# Mutating a nanobody against a HicB-like antitoxin

The target is the HicB-like antitoxin of toxin-antitoxin system domain-containing protein from Microbulbifer.

Target sequence: MRYPVVVHNIEYAGFGAIAPDLPHCHCHAETLDETLQKMAETIFQRLEDFHAAGESPPPGGDIDALRKNPAYAGGIWAMIDVDHEQPAPNSNS

Starting nanobody, numbered sequentially along the chain: QLQLVESGGGLVQAGGSMRLSCAASRNVPMIVGGWHRQAPGKQRELVAKISGSTTKYADSVKGRFTISRDNTKNTVYLQMNSLKVEDTAVYYCAAVIEGELKAYWGQGTQVTVSS

This is the structural model for those sequences.
Amino acid sequence: MRYPVVVHNIEYAGFGAIAPDLPHCHCHAETLDETLQKMAETIFQRLEDFHAAGESPPPGGDIDALRKNPAYAGGIWAMIDVDHEQPAPNSNS
Amino acid sequence: QLQLVESGGGLVQAGGSMRLSCAASRNVPMIVGGWHRQAPGKQRELVAKISGSTTKYADSVKGRFTISRDNTKNTVYLQMNSLKVEDTAVYYCAAVIEGELKAYWGQGTQVTVSS
């Protein structure tokens, strides 16, 4: 599954990132590499949360539309692909 | 809409101590807190920052200043000991809030150290 992520270098404070299409899907770290690793893990955890609740997660949105939001101005955008396994059929096949 | 409110500044004699406080106007987790200062005619410089349990200090204040945080009060503190005249500056609180991509800044509080 693929999700747009916006990353900001926050003066003196390292890097922050948000996946706008998923609830509570954000992280912060001291380096860009750490921030991107944490975002992939956080996205995976949010997808697990939907699965555990028996719900389908929202799909990743249109990055070109998201980039126009002034709340994300000055950020660097990336697509993060998270391999989230679908549940196997409920059988002993 | 989030505001950071500094308090605790004022006049102090060299060798004295002072504690600055910075409180968020809403109950929100601060993931990074910090103090900067700007002396007249100088650029703003980092004094101390705290992120999780990790702290960082400017070399000029190491051993004299201690940054701390009370997450239950959404407040960051700066304990300043053995103050010197060169510590005279406006001190600004800064914070990064969980789920946000920017730093918030306080209005600043004057610290004046007299000889």

Every structure and outcome here reflects a computer model's view of the interface, and none is a laboratory measurement.

## Step 1: I31V and S51L

The starting nanobody is the first template, meaning the best design so far. What happens when it receives I31V in CDR1 and S51L in CDR2?

Prediction: The pair is predicted to be beneficial and is carried forward. Valine keeps isoleucine's contact with target H28. Serine only grazes target E30, whereas the longer leucine lies against both A29 and E30. That reach may explain the gain, though neither mutation is tested alone.

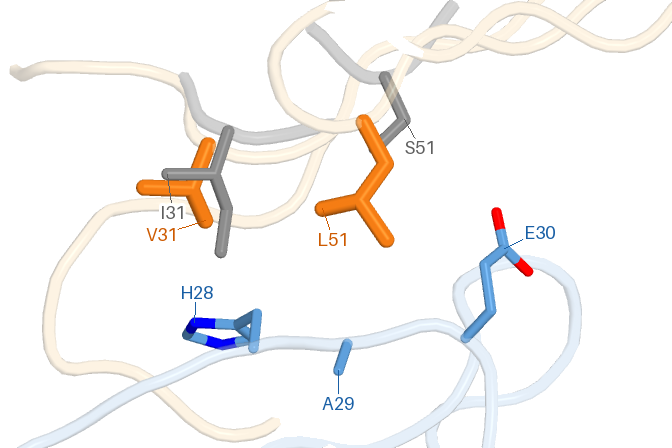
S51L and I31V beside target H28, A29 and E30, with old side chains gray, new ones orange and target residues blue. These views use one predicted model apiece and draw its polar contacts as dashes; the description keeps to bonds found in a majority of the models.

## Step 2: G33E and K49L

How does the template respond to G33E in CDR1 with K49L in CDR2?

Prediction: Predicted affinity decreases, so the template stays. Binder K49 forms a salt bridge with target E30, rests against target Y12 and hydrogen-bonds to its backbone. Leucine cannot make those polar interactions and only brushes Y12. Binder E33 finds no steady partner, and binder A94 loses its backbone hydrogen bond to Y12. Either mutation could contribute.

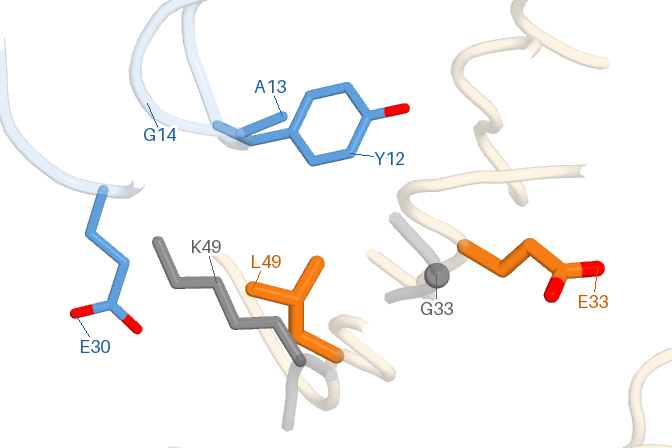
K49L and G33E with target Y12, A13, G14 and E30.

## Step 3: L101Y

What does L101Y in CDR3 do?

Prediction: It is predicted to be strongly deleterious and is dropped. Binder L101 nestles against target strand residues H8, G16, A17 and I18. With tyrosine, the model cannot place the nanobody reliably. A large ring with a polar tip probably fits this mostly nonpolar patch poorly.

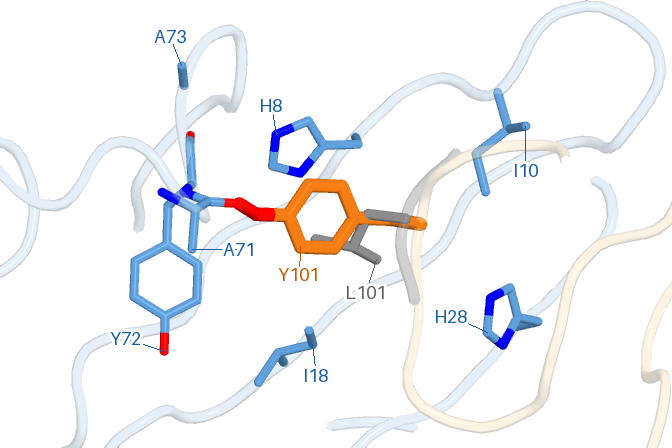
L101Y among target residues including H8, I10, I18 and Y72.

## Step 4: V31R and A103Y

How do V31R in CDR1 and A103Y in CDR3 fare together?

Prediction: This variant is predicted to bind far worse and is set aside. In the template, V31 meets target H28, and A103 lightly touches target I10 and Y12. Both replacements are much larger and may crowd the interface, but no dependable complex emerges to confirm this.

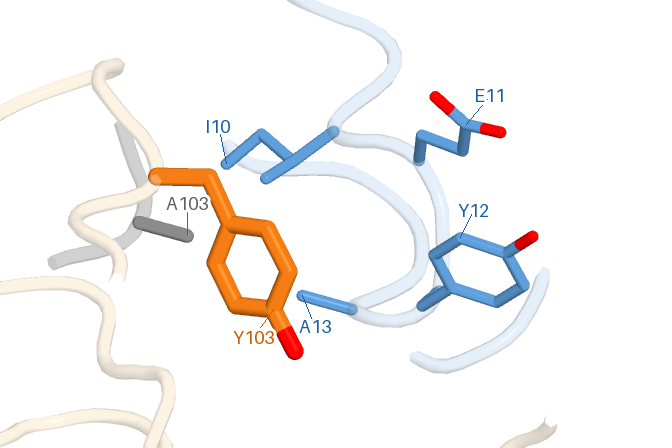
A103Y near target I10, E11, Y12 and A13.

## Step 5: G99E and L101F

What follows from G99E and L101F, both in CDR3?

Prediction: The pair is predicted to be harmful, and neither is kept. Phenylalanine covers the same target residues as leucine. Glutamate leans on target H26, where glycine only skims I18, H26 and H28. Elsewhere, packing is lost between binder K49 and target Y12, and between binder L51 and target E30. The added bulk may shift how the nanobody sits.

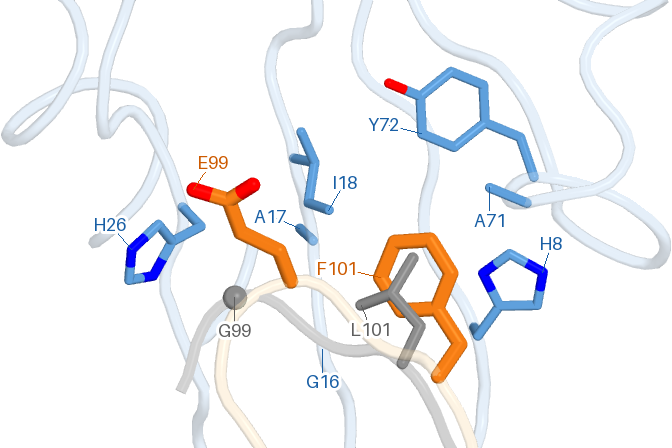
L101F and G99E with target residues including H8, G16, I18 and H26.

## Step 6: E98P and L101M

What if CDR3 takes E98P and L101M?

Prediction: The combination is predicted to be neutral, leaving the template unchanged. Proline loosens the contact binder E98 makes with target H26, while methionine retains leucine's partners. A flexible nonpolar chain seems acceptable at position 101, although the two effects could offset each other.

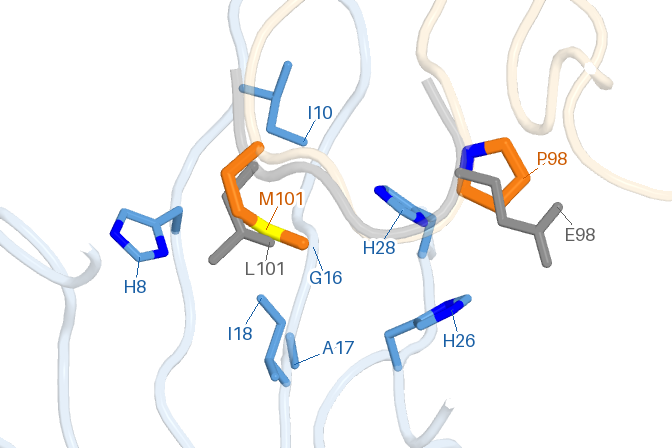
L101M and E98P with target residues including H8, I18, H26 and H28.

## Step 7: P29I and L51R

What is the effect of P29I in CDR1 with L51R in CDR2?

Prediction: Predicted affinity increases, and both mutations join the template. Arginine preserves leucine's contact with target A29, and adds a salt bridge to E30 and hydrogen bonds to the backbones of A13 and A29. Binder V96 also trades target H28 for A13. Binder position 29 has no steady contact before or after, so arginine's long, positively charged side chain is the likelier cause, though it is not isolated here.

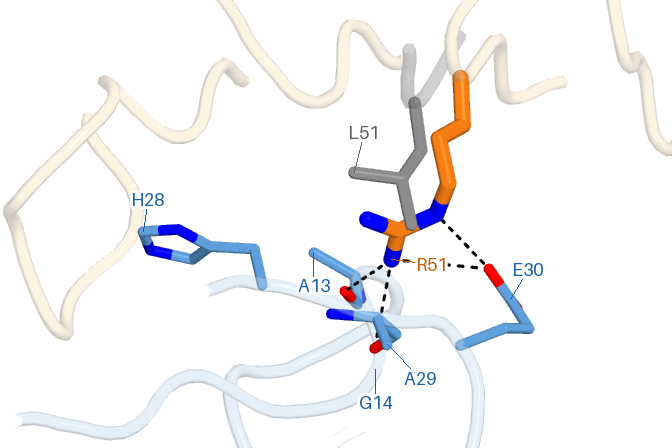
L51R with target A13, G14, H28, A29 and E30.

## Step 8: E98Y and G99L

How do the neighboring CDR3 mutations E98Y and G99L fare?

Prediction: They are predicted to be very harmful and are discarded. Binder E98 lies against target H26, with G99 close to H26 and H28. After the change, the model finds no convincing arrangement, perhaps because the loop lacks room for two bulky residues.

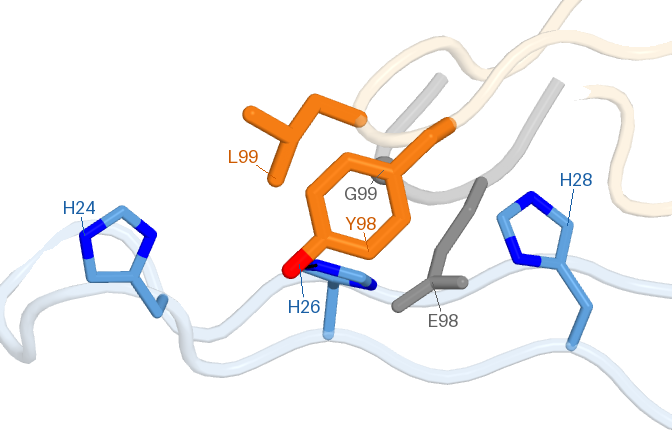
E98Y and G99L beside target H24, H26 and H28.

## Step 9: R51S and L101I

What results from R51S in CDR2 plus L101I in CDR3?

Prediction: Predicted affinity decreases sharply, and the template stands. Serine lacks the charge that pairs arginine with target E30, and isoleucine reshapes the side chain facing target H8, G16, A17 and I18. The modelled complex is too uncertain to show new contacts, and this step cannot separate the two effects.

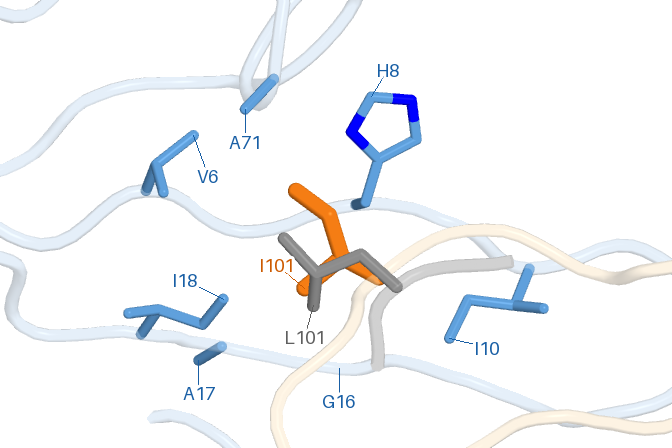
L101I among target residues including H8, G16, A17 and I18.

## Step 10: R51S

What does R51S do alone?

Prediction: It is predicted to be deleterious, so arginine stays. Serine makes no steady contact, giving up the salt bridge to target E30 and the bonds to the target backbone. Binder L46 and V96 also lose contact with target Y12 and A13, respectively. The decline is smaller than in step 9, suggesting that L101I contributes there.

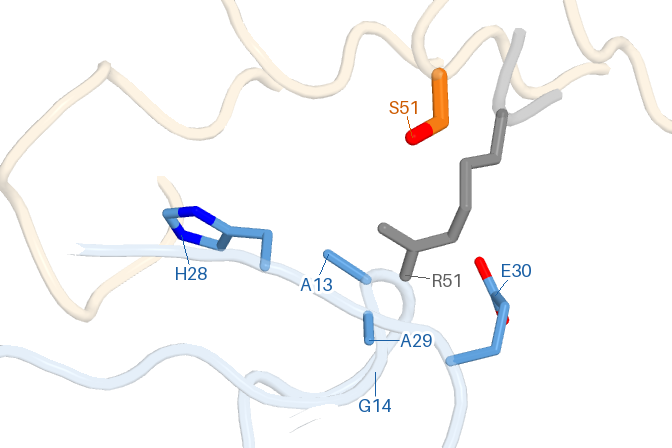
R51S with target A13, G14, H28, A29 and E30.

## Step 11: G99L

How does G99L in CDR3 fare by itself?

Prediction: The variant is predicted to bind worse and is not kept. Leucine turns glycine's light touch on target H26 into a fuller contact, and binder E98 gains a hydrogen bond to that histidine. These contacts do not explain the loss. Glycine may permit a loop shape that larger residues strain, which would also fit steps 5 and 8.

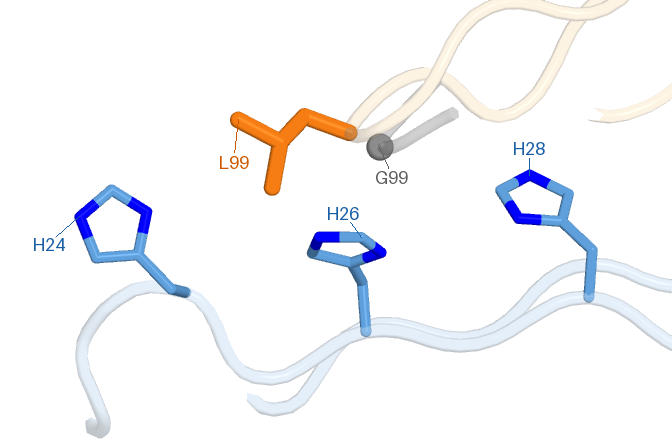
G99L beside target H24, H26 and H28.

## Step 12: V31I and A103S

What happens with V31I in CDR1 and A103S in CDR3?

Prediction: Together they are predicted to be harmful, and the template is retained. Isoleucine meets target H28 just as valine does. Serine keeps alanine's faint contact with target I10 but loses the one with Y12. Such small differences do not clearly account for the outcome.

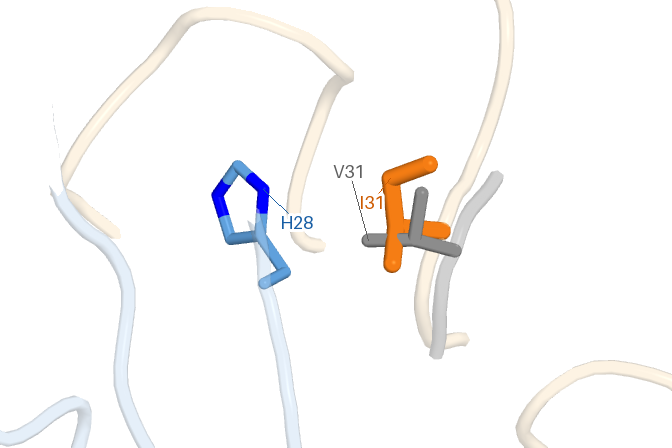
V31I next to target H28.

## Step 13: R51E and K102W

How does the template take R51E in CDR2 with K102W in CDR3?

Prediction: The pair is predicted to be severely deleterious and is rejected. The model gives no trustworthy placement. Glutamate would replace the salt bridge to target E30 with like charges, so repulsion is plausible. Binder K102 only grazes target I10, but a bulky tryptophan there could also interfere.

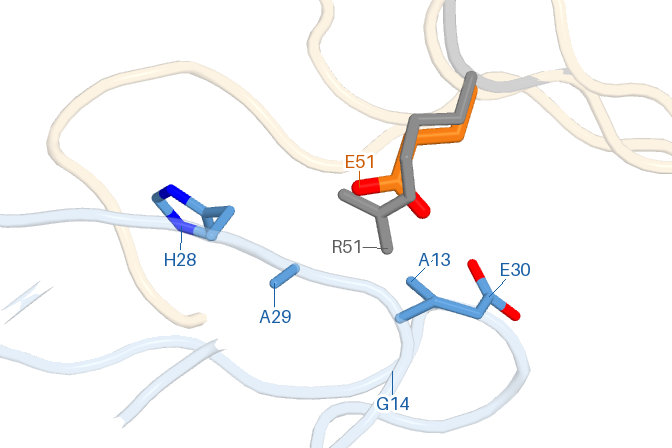
R51E, laid onto the earlier design's pose, with target A13, G14, H28, A29 and E30.

## Step 14: R51T and I97H

What about R51T in CDR2 with I97H in CDR3?

Prediction: Predicted affinity decreases, and neither is adopted. Threonine hardly reaches target E30 and loses arginine's hydrogen bonds, while binder V96 parts from target A13. Binder position 97 skims target H28 with either residue. The resemblance to step 10 points toward the missing arginine, without clearing I97H.

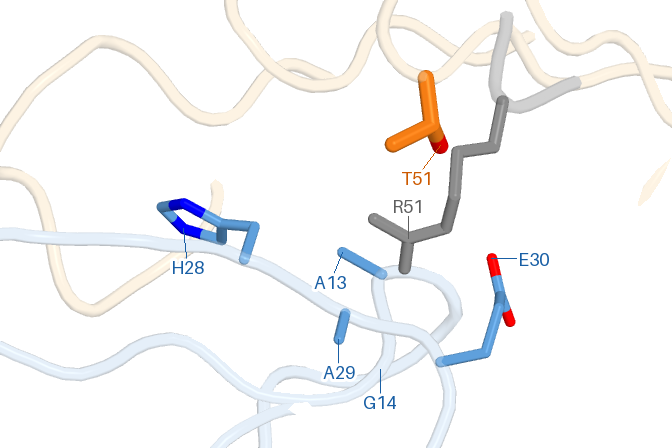
R51T with target A13, G14, H28, A29 and E30.

## Step 15: L101I

What does L101I in CDR3 do on its own?

Prediction: The variant is predicted to bind far worse, so leucine remains. Isoleucine still touches target H8, G16, A17 and I18, so the contacts offer no explanation. It branches closer to the backbone than leucine or the unbranched methionine allows for, which may spoil the fit despite equally nonpolar chemistry.

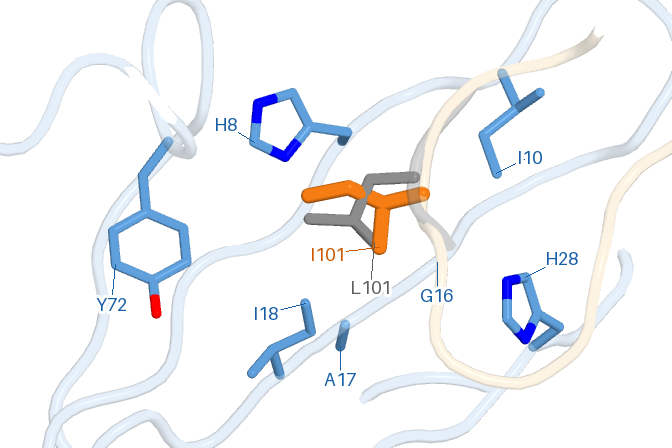
L101I with target residues including H8, G16, A17 and I18.

## Step 16: E98D

What is the effect of E98D in CDR3?

Prediction: It is predicted to be helpful and enters the template. Glutamate rests against target H26, whereas aspartate hydrogen-bonds to it. The backbone of binder G99 also gains a hydrogen bond to target H28. Since the charge is unchanged, the shorter side chain probably positions the loop better against these histidines.

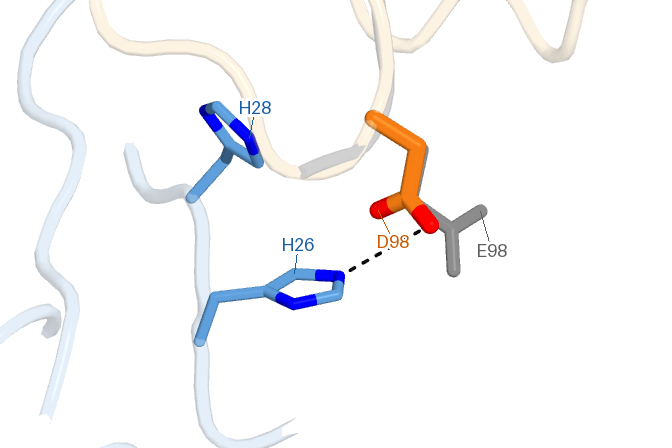
E98D beside target H26 and H28.

## Step 17: R51Y

What follows from R51Y in CDR2?

Prediction: Predicted affinity decreases steeply, and arginine is kept. Tyrosine lies against target E30, but the salt bridge, the contact with A29 and the bond to the A13 backbone disappear. Binder L46 loses target Y12, and binder G99 loses its bond to target H28. Size alone appears unable to replace arginine's charge and hydrogen bonding.

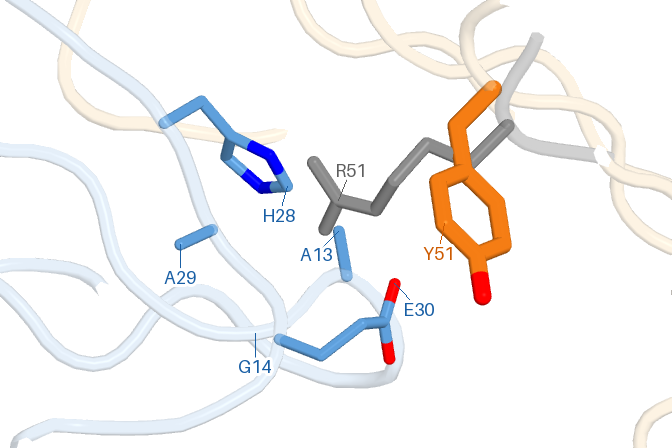
R51Y with target A13, G14, H28, A29 and E30.

## The design with P29I, I31V, S51R and E98D

The best design comes from step 16: QLQLVESGGGLVQAGGSMRLSCAASRNVIMVVGGWHRQAPGKQRELVAKIRGSTTKYADSVKGRFTISRDNTKNTVYLQMNSLKVEDTAVYYCAAVIDGELKAYWGQGTQVTVSS

It is predicted to bind far better than the starting nanobody, with moderate confidence in its modelled interface.

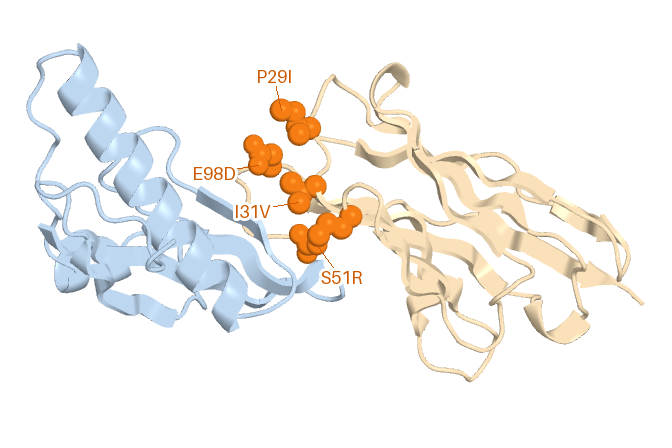
The whole final complex, with the target pale blue, the binder pale orange and side chains that differ from the start as orange spheres.

## What this target wants from a binder

The predictions favor a binder that surrounds target Y12. Binder V32, H36, L46, K49, A94 and W105 gather around it, and the backbones of A94 and A95 hydrogen-bond to it. Nearby, binder V96 covers target I10 and A13, and binder R44 pairs with target E11. Of these binder positions, only 49 is varied here.

Opposite target E30, the predictions favor long, positive side chains that also bond to the target backbone, namely K49 and R51. Variants replacing R51 with a short, acidic or aromatic residue all fare worse.

Against target H8, G16, A17 and I18, they favor leucine at binder position 101. Methionine appears tolerated, tyrosine and isoleucine are strongly disfavored, and phenylalanine is doubtful.

Beside target H26 and H28, they favor a short hydrogen-bonding aspartate at binder position 98 and glycine at 99, with a small nonpolar valine retained at 31. They argue against adding bulk at 99, even when it adds contacts.